Client: The target is a DUF1810 domain-containing protein from Pseudomonadota. The site mixes aromatic rings with small hydroxyl groups and charges of both signs. How does a binder cover the greasy parts without leaving polar groups cut off from water and unpaired?

The target sequence is: MTDSLNRFVEAQDASYEMALREIQNGRKQSHWMWYIFPQLRGLGHSSTSVYFGIRDRAEAQDYLNHPVLGPRLQQITKAVLDSGQSVLSLFGSIDALKFSSCMTLFAAITDENSVFAEALSRITATDQKTLKMLHLTD

The starting design, an 81-residue minibinder, is: PSEEENEEAVEVNKMTLDALKEEKKEGVKFSSEYIRFMMAIFEGARKKYPDNKELKKILDEILAIYAEFLKEAEAAEAAAQ

In silico complex, binder last:
């Protein structure tokens, strides 16, 4: 059921198109990183990071299988790849780390041909904390 | 909503409330625009789970803390203009 992921759908209803446009224009300008490029729970300590943390591998898989959230994540990740901008230039240093964590999480549950694996090979680095935490929840 | 969905909603919001209480203690600053965005999300969650009394109590506390943050942010922003 999509209701377990409703927190992401509600946050994105007002902000997804703006986030996509900002990436296409080459610079993040608004606060949307936590729920557009979600991370595994436990990596961040802020209330926002806690609220939008992905619980585990199963919830990450549900996110990708979600009829709205999955296609959006693939689309916006492709927009980052197509932007011609470095992750640092597009997001700044802190949000670049969040992007790395998100790509690592979703690459770990997809195959080597995914847009997330492509991002790790081309524009960002693997987040070893995310990999370690996923192995602990296996 | 299923019993599992209700339990998950309680868990994630309880963890969020605990983190918010710590942020309030630490004096973390948020913009009024960000606070209003988050409050709208939590107000939406209250409407979605009207029969979950435990969750309602947690969400009311979250919204009360955000209301305090909002007053502080509006005062600070007004002073800066």
């Amino acid at each position: 059921m999509t209701d377990s992921l409703n927190r992401f759908v509600e946050a994105q209803d007002a902000s997804y198109e703006m986030a996509l446009r900002e990436i296409q224009n080459g610079r993040k300008q608004s606060h949307w990183m936590w729920y557009i490029f979600p991370q595994l729970r436990g990596l961040g300590h802020s209330s926002t990071s806690v609220y939008f943390g992905i619980r585990d591998r199963a919830e990450a898989q549900d996110y990708l299988n979600h009829p709205v959230l999955g296609p959006r994540l693939q689309q916006i990740t492709k927009a980052v790849l197509d932007s011609g901008q470095s992750v640092l230039s597009l997001f700044g240093s802190i949000d670049a780390l969040k992007f790395s964590s998100c790509m690592t999480l979703f690459a770990a549950i997809t195959d080597e041909n995914s847009v997330f694996a492509e991002a790790l090979s081309r524009i960002t680095a693997t987040d070893q904390k995310t990999l370690k935490m996923l192995h602990l929840t296996d | 909503p299923s019993e599992e969905e209700n339990e998950e909603a309680v868990e994630v919001n309880k963890m969020t409330l605990d983190a918010l209480k710590e942020e309030k203690k630490e004096g973390v600053k948020f913009s009024s625009e960000y606070i209003r965005f988050m409050m709208a999300i939590f107000e939406g969650a209250r409407k979605k789970y009207p029969d979950n009394k435990e969750l309602k109590k947690i969400l009311d506390e979250i919204l009360a803390i955000y209301a305090e943050f909002l007053k502080e942010a509006e005062a600070a922003e007004a002073a800066a203009q």

Consultant: It has to match that surface side chain by side chain, here using its first two helices. All structures and outcomes we discuss are computed, and none is confirmed by experiment. Each variant is compared with the parent, meaning the best design so far.

Client: What does Asn13→Asp + Tyr66→Asn do to the binder?

Consultant: It is predicted to weaken binding greatly. In the parent, Asn13 on helix 1 only grazes target Tyr51, and Tyr66 on helix 3 only grazes target Ser47. The variant has no reliable placement on the target. Such faint contacts do not explain that, and the two changes cannot be separated here.

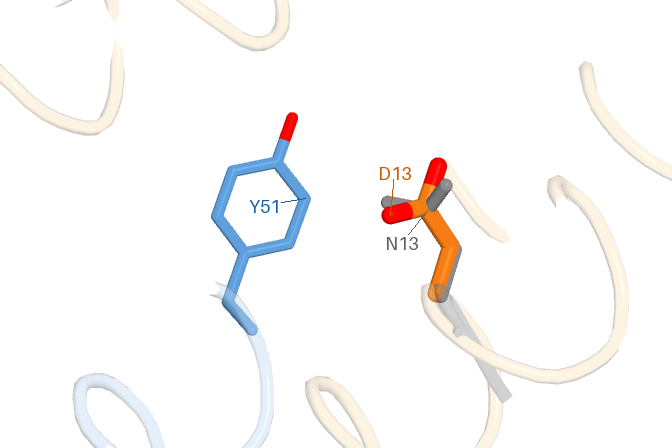
Asn13→Asp near target Tyr51, with the variant overlaid on the parent's pose, the old side chain gray, the new one orange and the target blue. Throughout, dashed lines are the polar contacts of just the one model drawn; the text follows the consensus of the predictions, so the two can differ.

Client: And Glu11→Val?

Consultant: That comes out far behind in the prediction. Glu11 lightly touches target Arg41, while valine finds no lasting partner, and the salt bridge from binder Lys48 to target Asp3 also disappears. An acid near Arg41 may offer more attraction than its slight contact suggests.

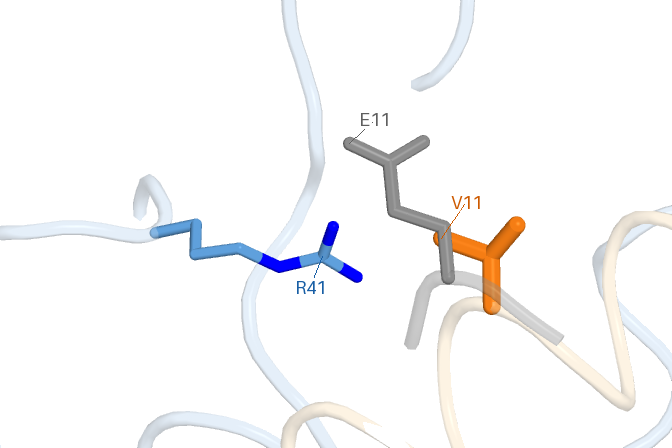
Glu11→Val beside target Arg41.

Client: How about Glu5→His + Val12→Leu?

Consultant: The calculation disfavors the pair. Histidine rests against target Thr2 instead of Asp3, and leucine keeps valine's contact with target Tyr51 while reaching Arg7. Meanwhile, binder Tyr34 and Lys48 lose their packing against target Thr48 and Asn6, respectively. Extra bulk on helix 1 might unsettle helix 2, though either change could be responsible.

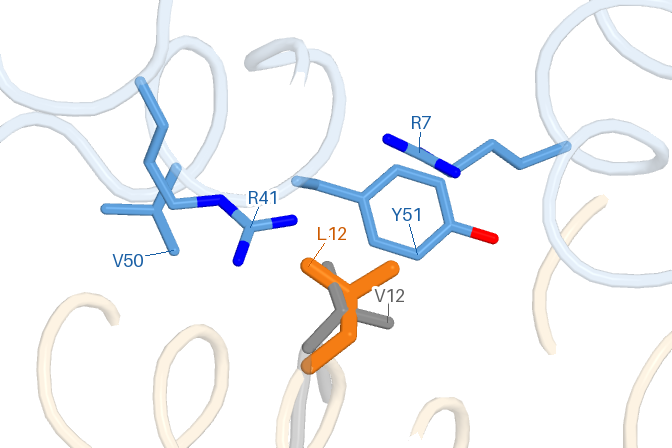
Val12→Leu among target Arg7, Arg41, Val50 and Tyr51.

Client: What happens with Tyr34→His, on helix 2?

Consultant: It is predicted to strengthen binding greatly, and this variant becomes the parent. Like tyrosine, histidine lies against target Thr48 and hydrogen-bonds to it, but it also meets target Trp34. Binder Met38 gains contact with Thr48 too. The smaller polar ring plausibly allows a closer fit without giving up the hydrogen bond.

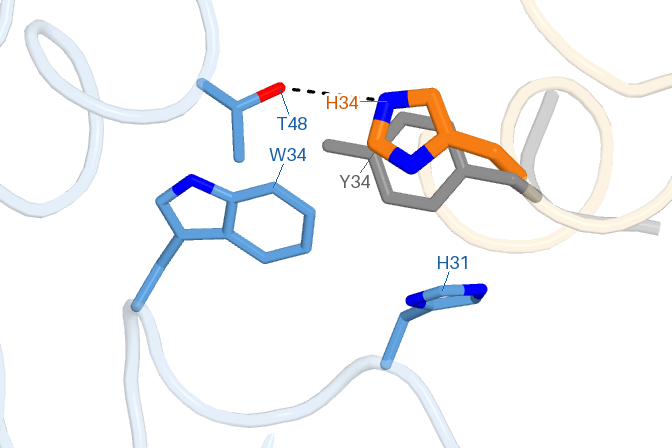
Tyr34→His with target His31, Trp34 and Thr48.

Client: With His34 in place, how does Glu8→Gln + Met38→Leu fare?

Consultant: It is strongly disfavored by the calculation. Glu8 forms salt bridges with target Arg41 and Arg55, though it sits near the like charge of Glu59; glutamine instead touches target Ser4. Met38 nestles against target Thr48 and Phe52, whereas leucine hardly reaches Thr48, and binder His34 loses its hold on that threonine. Branched leucine may fit less well than flexible methionine, but its share of the loss is unknown.

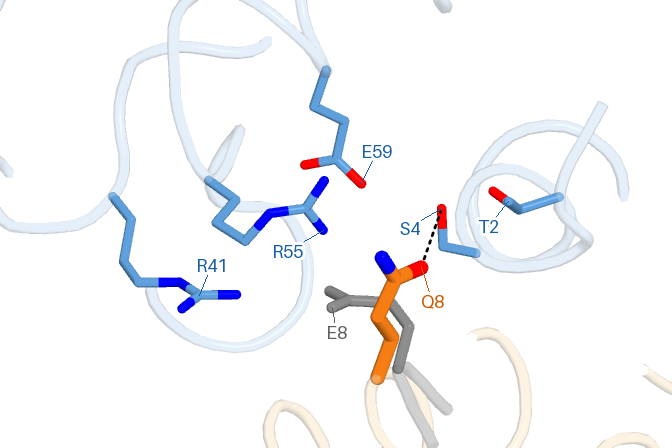
Glu8→Gln with target Ser4, Arg41, Arg55 and Glu59.

Client: And Glu5→Gln + His34→Tyr?

Consultant: This falls far behind in the prediction. Glutamine stays against target Asp3 without the repulsion between acids. The restored tyrosine keeps the hydrogen bond to target Thr48 but lacks the contact with target Trp34. Given the earlier single change at binder position 34, the reversal is the likelier cause.

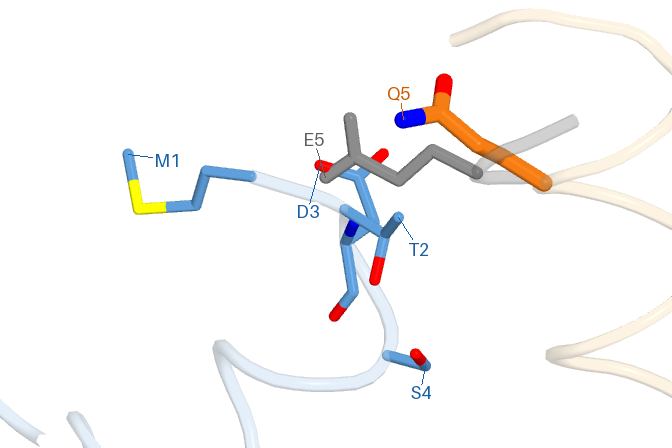
Glu5→Gln near target Met1, Thr2, Asp3 and Ser4.

Client: What about Thr16→Ser?

Consultant: It is predicted to be very harmful. Thr16, on helix 1, sits against target Ser47 and Tyr51. Serine still touches Tyr51 and even hydrogen-bonds to the backbone of Ser47. Since it lacks only threonine's methyl group, the inference is that filling this small space matters more than the added bond.

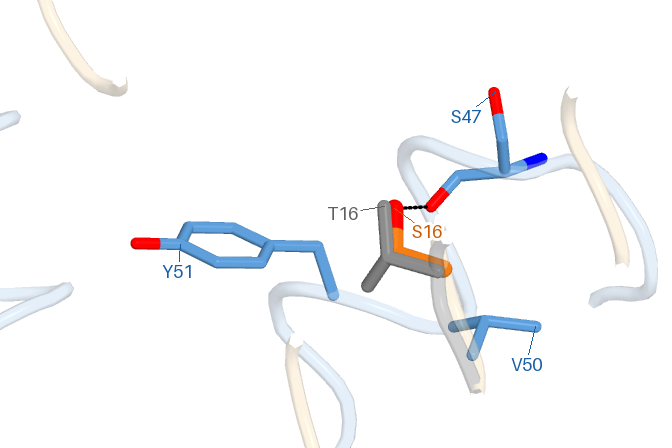
Thr16→Ser beside target Ser47, Val50 and Tyr51.

Client: How does Met15→Ser + Lys48→His compare?

Consultant: Binding is predicted to weaken sharply. Met15 lies across target Arg41 and Val50, which the short serine scarcely reaches. His48 still touches target Asn6 but loses lysine's hydrogen bond to it and the salt bridge with target Asp3. Binder Met38 also leaves target Thr48. A new hydrogen bond from binder Glu8 to target Ser4 apparently cannot compensate, and both changes may contribute.

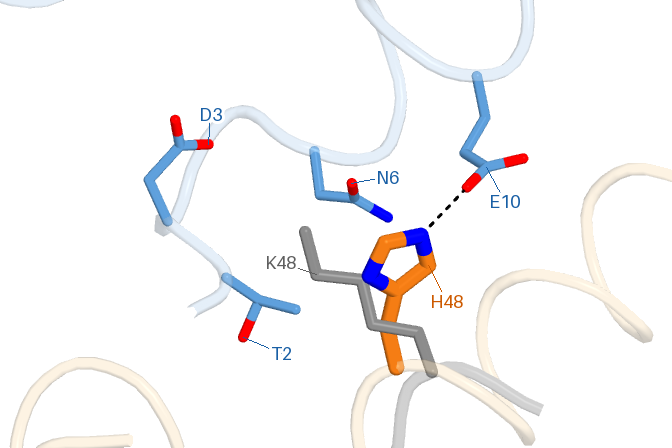
Lys48→His with target Thr2, Asp3, Asn6 and Glu10.

Client: What does Glu4→Ala do?

Consultant: It is predicted to be harmless, with no real gain, so the parent stays. Neither side chain makes a persistent contact with the target, which probably explains the indifference at this end of helix 1.

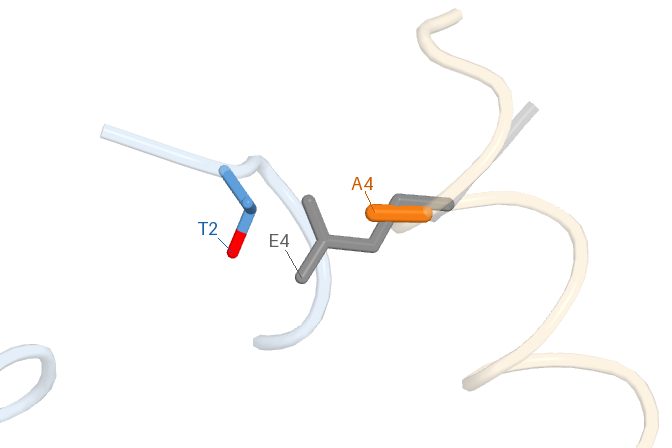
Glu4→Ala with target Thr2.

Client: And Phe37→Glu?

Consultant: That one comes out behind in the prediction. The phenyl ring on helix 2 covers target Ala11 and Tyr35, while glutamate offers only a hydrogen bond to Tyr35. That bond probably does not repay the lost nonpolar contact and the cost of drawing a charge partly out of water.

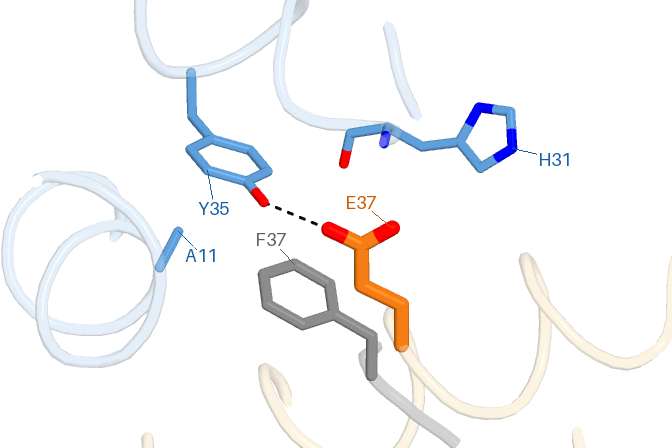
Phe37→Glu near target Ala11, His31 and Tyr35.

Client: What about Glu23→Tyr + Phe37→Glu?

Consultant: The calculation heavily disfavors it. In the parent, Glu23 hydrogen-bonds to both the backbone and the side chain of target Ser47; the variant cannot be placed with confidence. Phe37→Glu alone costs less, so the change at 23 probably adds damage. A bulky phenol would struggle to reproduce the carboxylate's grip.

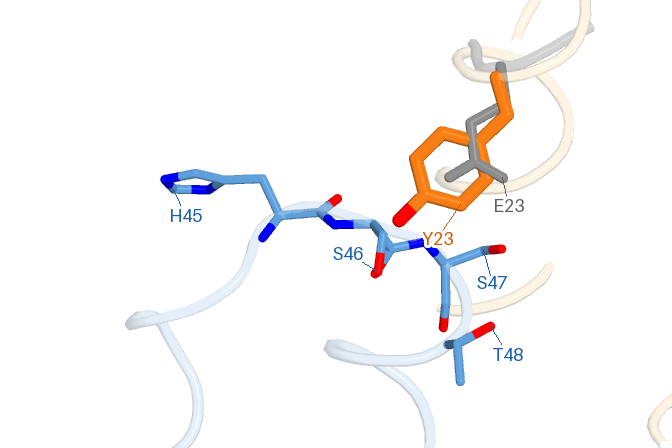
Glu23→Tyr overlaid on the parent's pose, with target His45, Ser46, Ser47 and Thr48.

Client: How does Tyr49→Asn, in the loop after helix 2, turn out?

Consultant: About level in the prediction, and it is not kept. Tyrosine skims target Asp3 and Asn6, and asparagine skims only Asp3. Next door, binder Lys48 trades packing against target Asn6 for a salt bridge with target Glu10. These small shifts at the rim may offset each other.

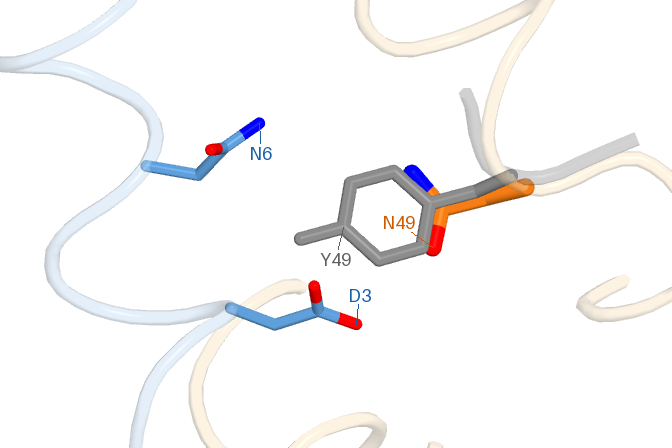
Tyr49→Asn beside target Asp3 and Asn6.

Client: And Val12→Tyr?

Consultant: It is predicted to weaken binding by a wide margin. Valine contacts target Arg7 and Tyr51 in this parent, but tyrosine retains only Arg7. The space beside Tyr51 seems to suit a compact side chain, which also fits the earlier setback involving leucine.

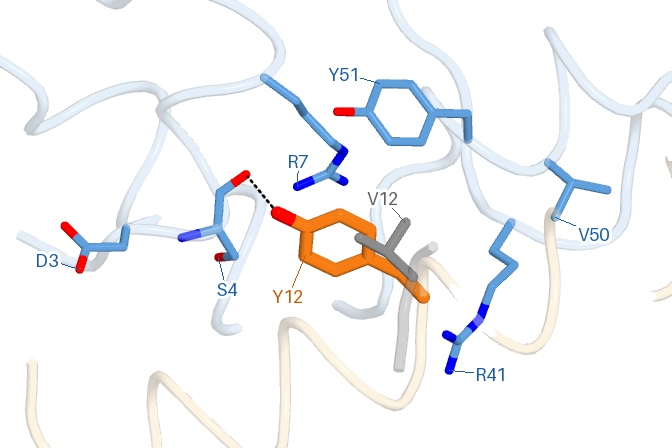
Val12→Tyr among target Arg7, Arg41, Val50 and Tyr51.

Client: What is the outcome for Glu5→Gln + Ile41→Phe?

Consultant: The pair is predicted to be very harmful. Gln5 hydrogen-bonds to target Asp3. Phe41 keeps isoleucine's contacts with target Ala11 and Tyr51 and adds Glu10 and Phe52. Binder Met38 gains target Tyr51, while binder Lys48 loses packing against target Asn6. These mostly richer contacts do not explain the result; crowding by the ring is possible but unproven.

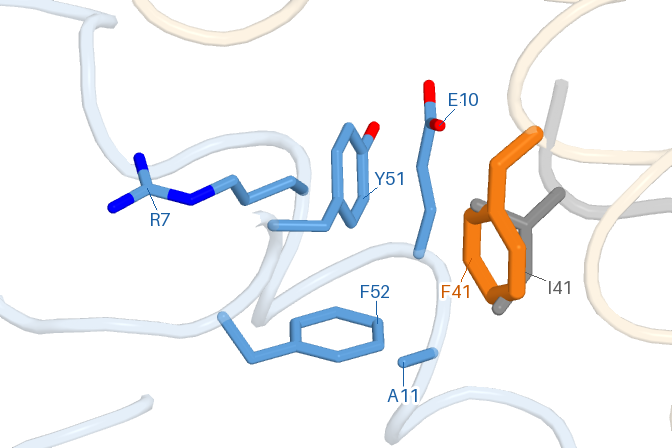
Ile41→Phe with target Arg7, Glu10, Ala11, Tyr51 and Phe52.

Client: How about Glu4→Val + Glu5→Asp?

Consultant: Predicted binding is essentially unchanged, and the parent stands. Position 4 remains free of steady contact. Asp5 touches target Thr2, Asp3 and Ser4 and hydrogen-bonds to the backbone of Asp3, but it still puts acid beside acid. Binder Met38 also loses target Thr48, so gains and losses may cancel.

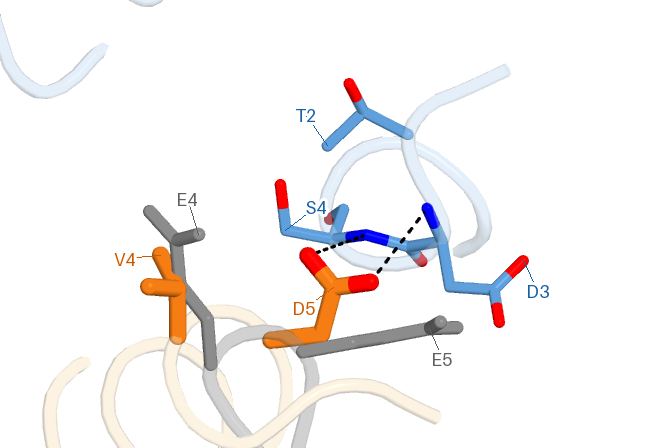
Glu4→Val + Glu5→Asp near target Thr2, Asp3 and Ser4.

Client: And Glu8→Arg + Tyr66→Asn?

Consultant: This comes out ahead in the prediction, and both changes pass into the new parent. Arg8 gives up the salt bridges to target Arg41 and Arg55 and lies against Arg55 despite their like charges. Asn66 drops tyrosine's faint touch on target Ser47, and binder Met38 shifts from target Thr48 to Tyr51. That repacking, or relief of repulsion from target Glu59, might help, but the contacts give no clear explanation and neither change can take sole credit.

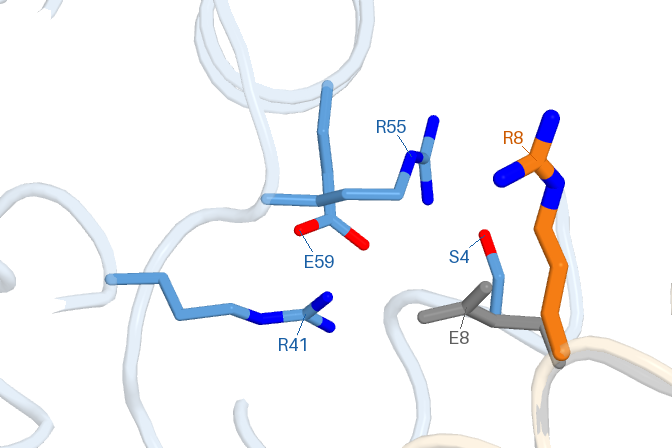
Glu8→Arg with target Ser4, Arg41, Arg55 and Glu59.

Client: On that parent, what does Glu5→Lys + Glu23→Pro do?

Consultant: It is strongly disfavored by the calculation, and no trustworthy bound arrangement emerges. Lysine could in principle complement target Asp3, which Glu5 sits against. Proline, however, cannot supply Glu23's hydrogen bonds to target Serine 47 and tends to disrupt helices, making it the more plausible cause.

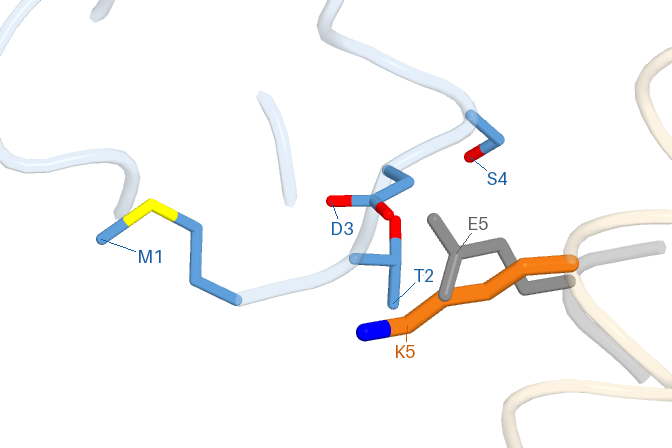
Glu5→Lys near target Met1, Thr2, Asp3 and Ser4.

Client: What about Glu5→Asn + Glu23→Leu?

Consultant: It lands far behind in the prediction, again with an uncertain position on the target. Asparagine removes the charge beside target Asp3. Leucine suits a helix, but its side chain cannot hydrogen-bond to target Ser47. Every replacement of Glu23 goes with an unreliable pose, suggesting an anchor, although it is never changed alone.

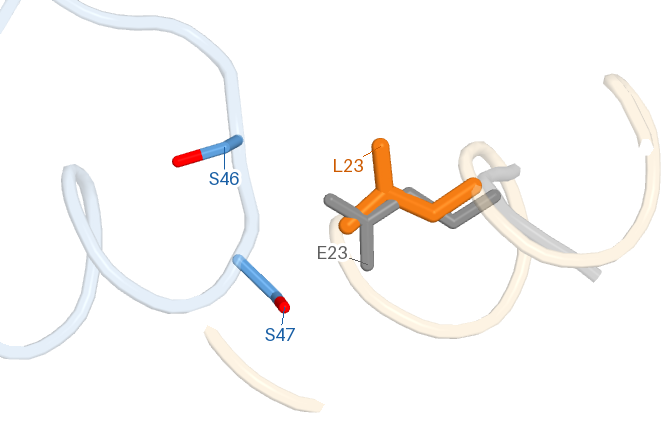
Glu23→Leu overlaid on the parent's pose, beside target Ser46 and Ser47.

Client: Which design is best overall?

Consultant: The one carrying Glu8→Arg + Tyr34→His + Tyr66→Asn. It comes out far ahead of the start in the prediction, with a confidently modelled interface.

Its sequence is: PSEEENERAVEVNKMTLDALKEEKKEGVKFSSEHIRFMMAIFEGARKKYPDNKELKKILDEILAINAEFLKEAEAAEAAAQ

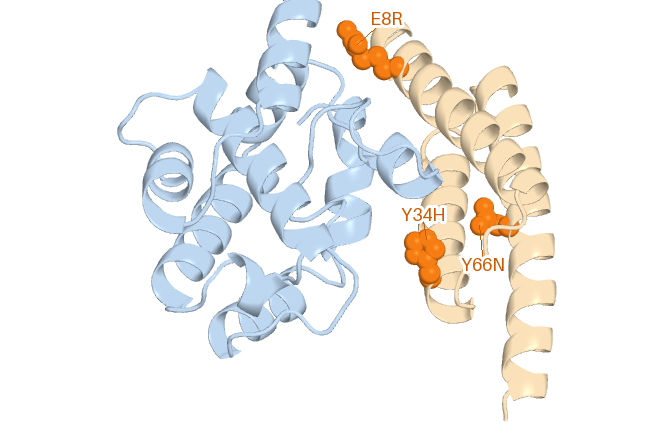
The whole final complex, with the target pale blue, the binder pale orange and the side chains changed by Glu8→Arg + Tyr34→His + Tyr66→Asn as orange spheres.

Client: So what does this target want from a binder?

Consultant: The predictions favor a closely fitted, largely nonpolar cluster around target Tyr51, built from binder Val12, Thr16, Met38, Ile41 and Phe42. Position 12 does best compact, and position 16 with its methyl group. Flanking these, binder Met15 reaches target Arg41 and Val50, and Phe37 lays a ring over target Ala11 and Tyr35.

Around that core, they favor particular polar partners. The clearest gain is histidine at binder position 34, which meets target Trp34 while hydrogen-bonding to Thr48. The best design also keeps binder Glu23 on target Ser47, and salt bridges from binder Glu11 to target Arg41 and from binder Lys48 to target Asp3. Binder Arg8 and Asn66 are supported only as a pair, while positions 4 and 49 tolerate the changes tried.

The predictions argue against adding bulk at binder position 12, trimming 16, putting an acid at 37 or replacing the acid at 11 with valine. Less directly, paired changes caution against replacing Glu23, shortening Met15 or Met38, enlarging Ile41 or losing Lys48. At this site, an extra hydrogen bond or a wider contact does not by itself mean stronger predicted binding.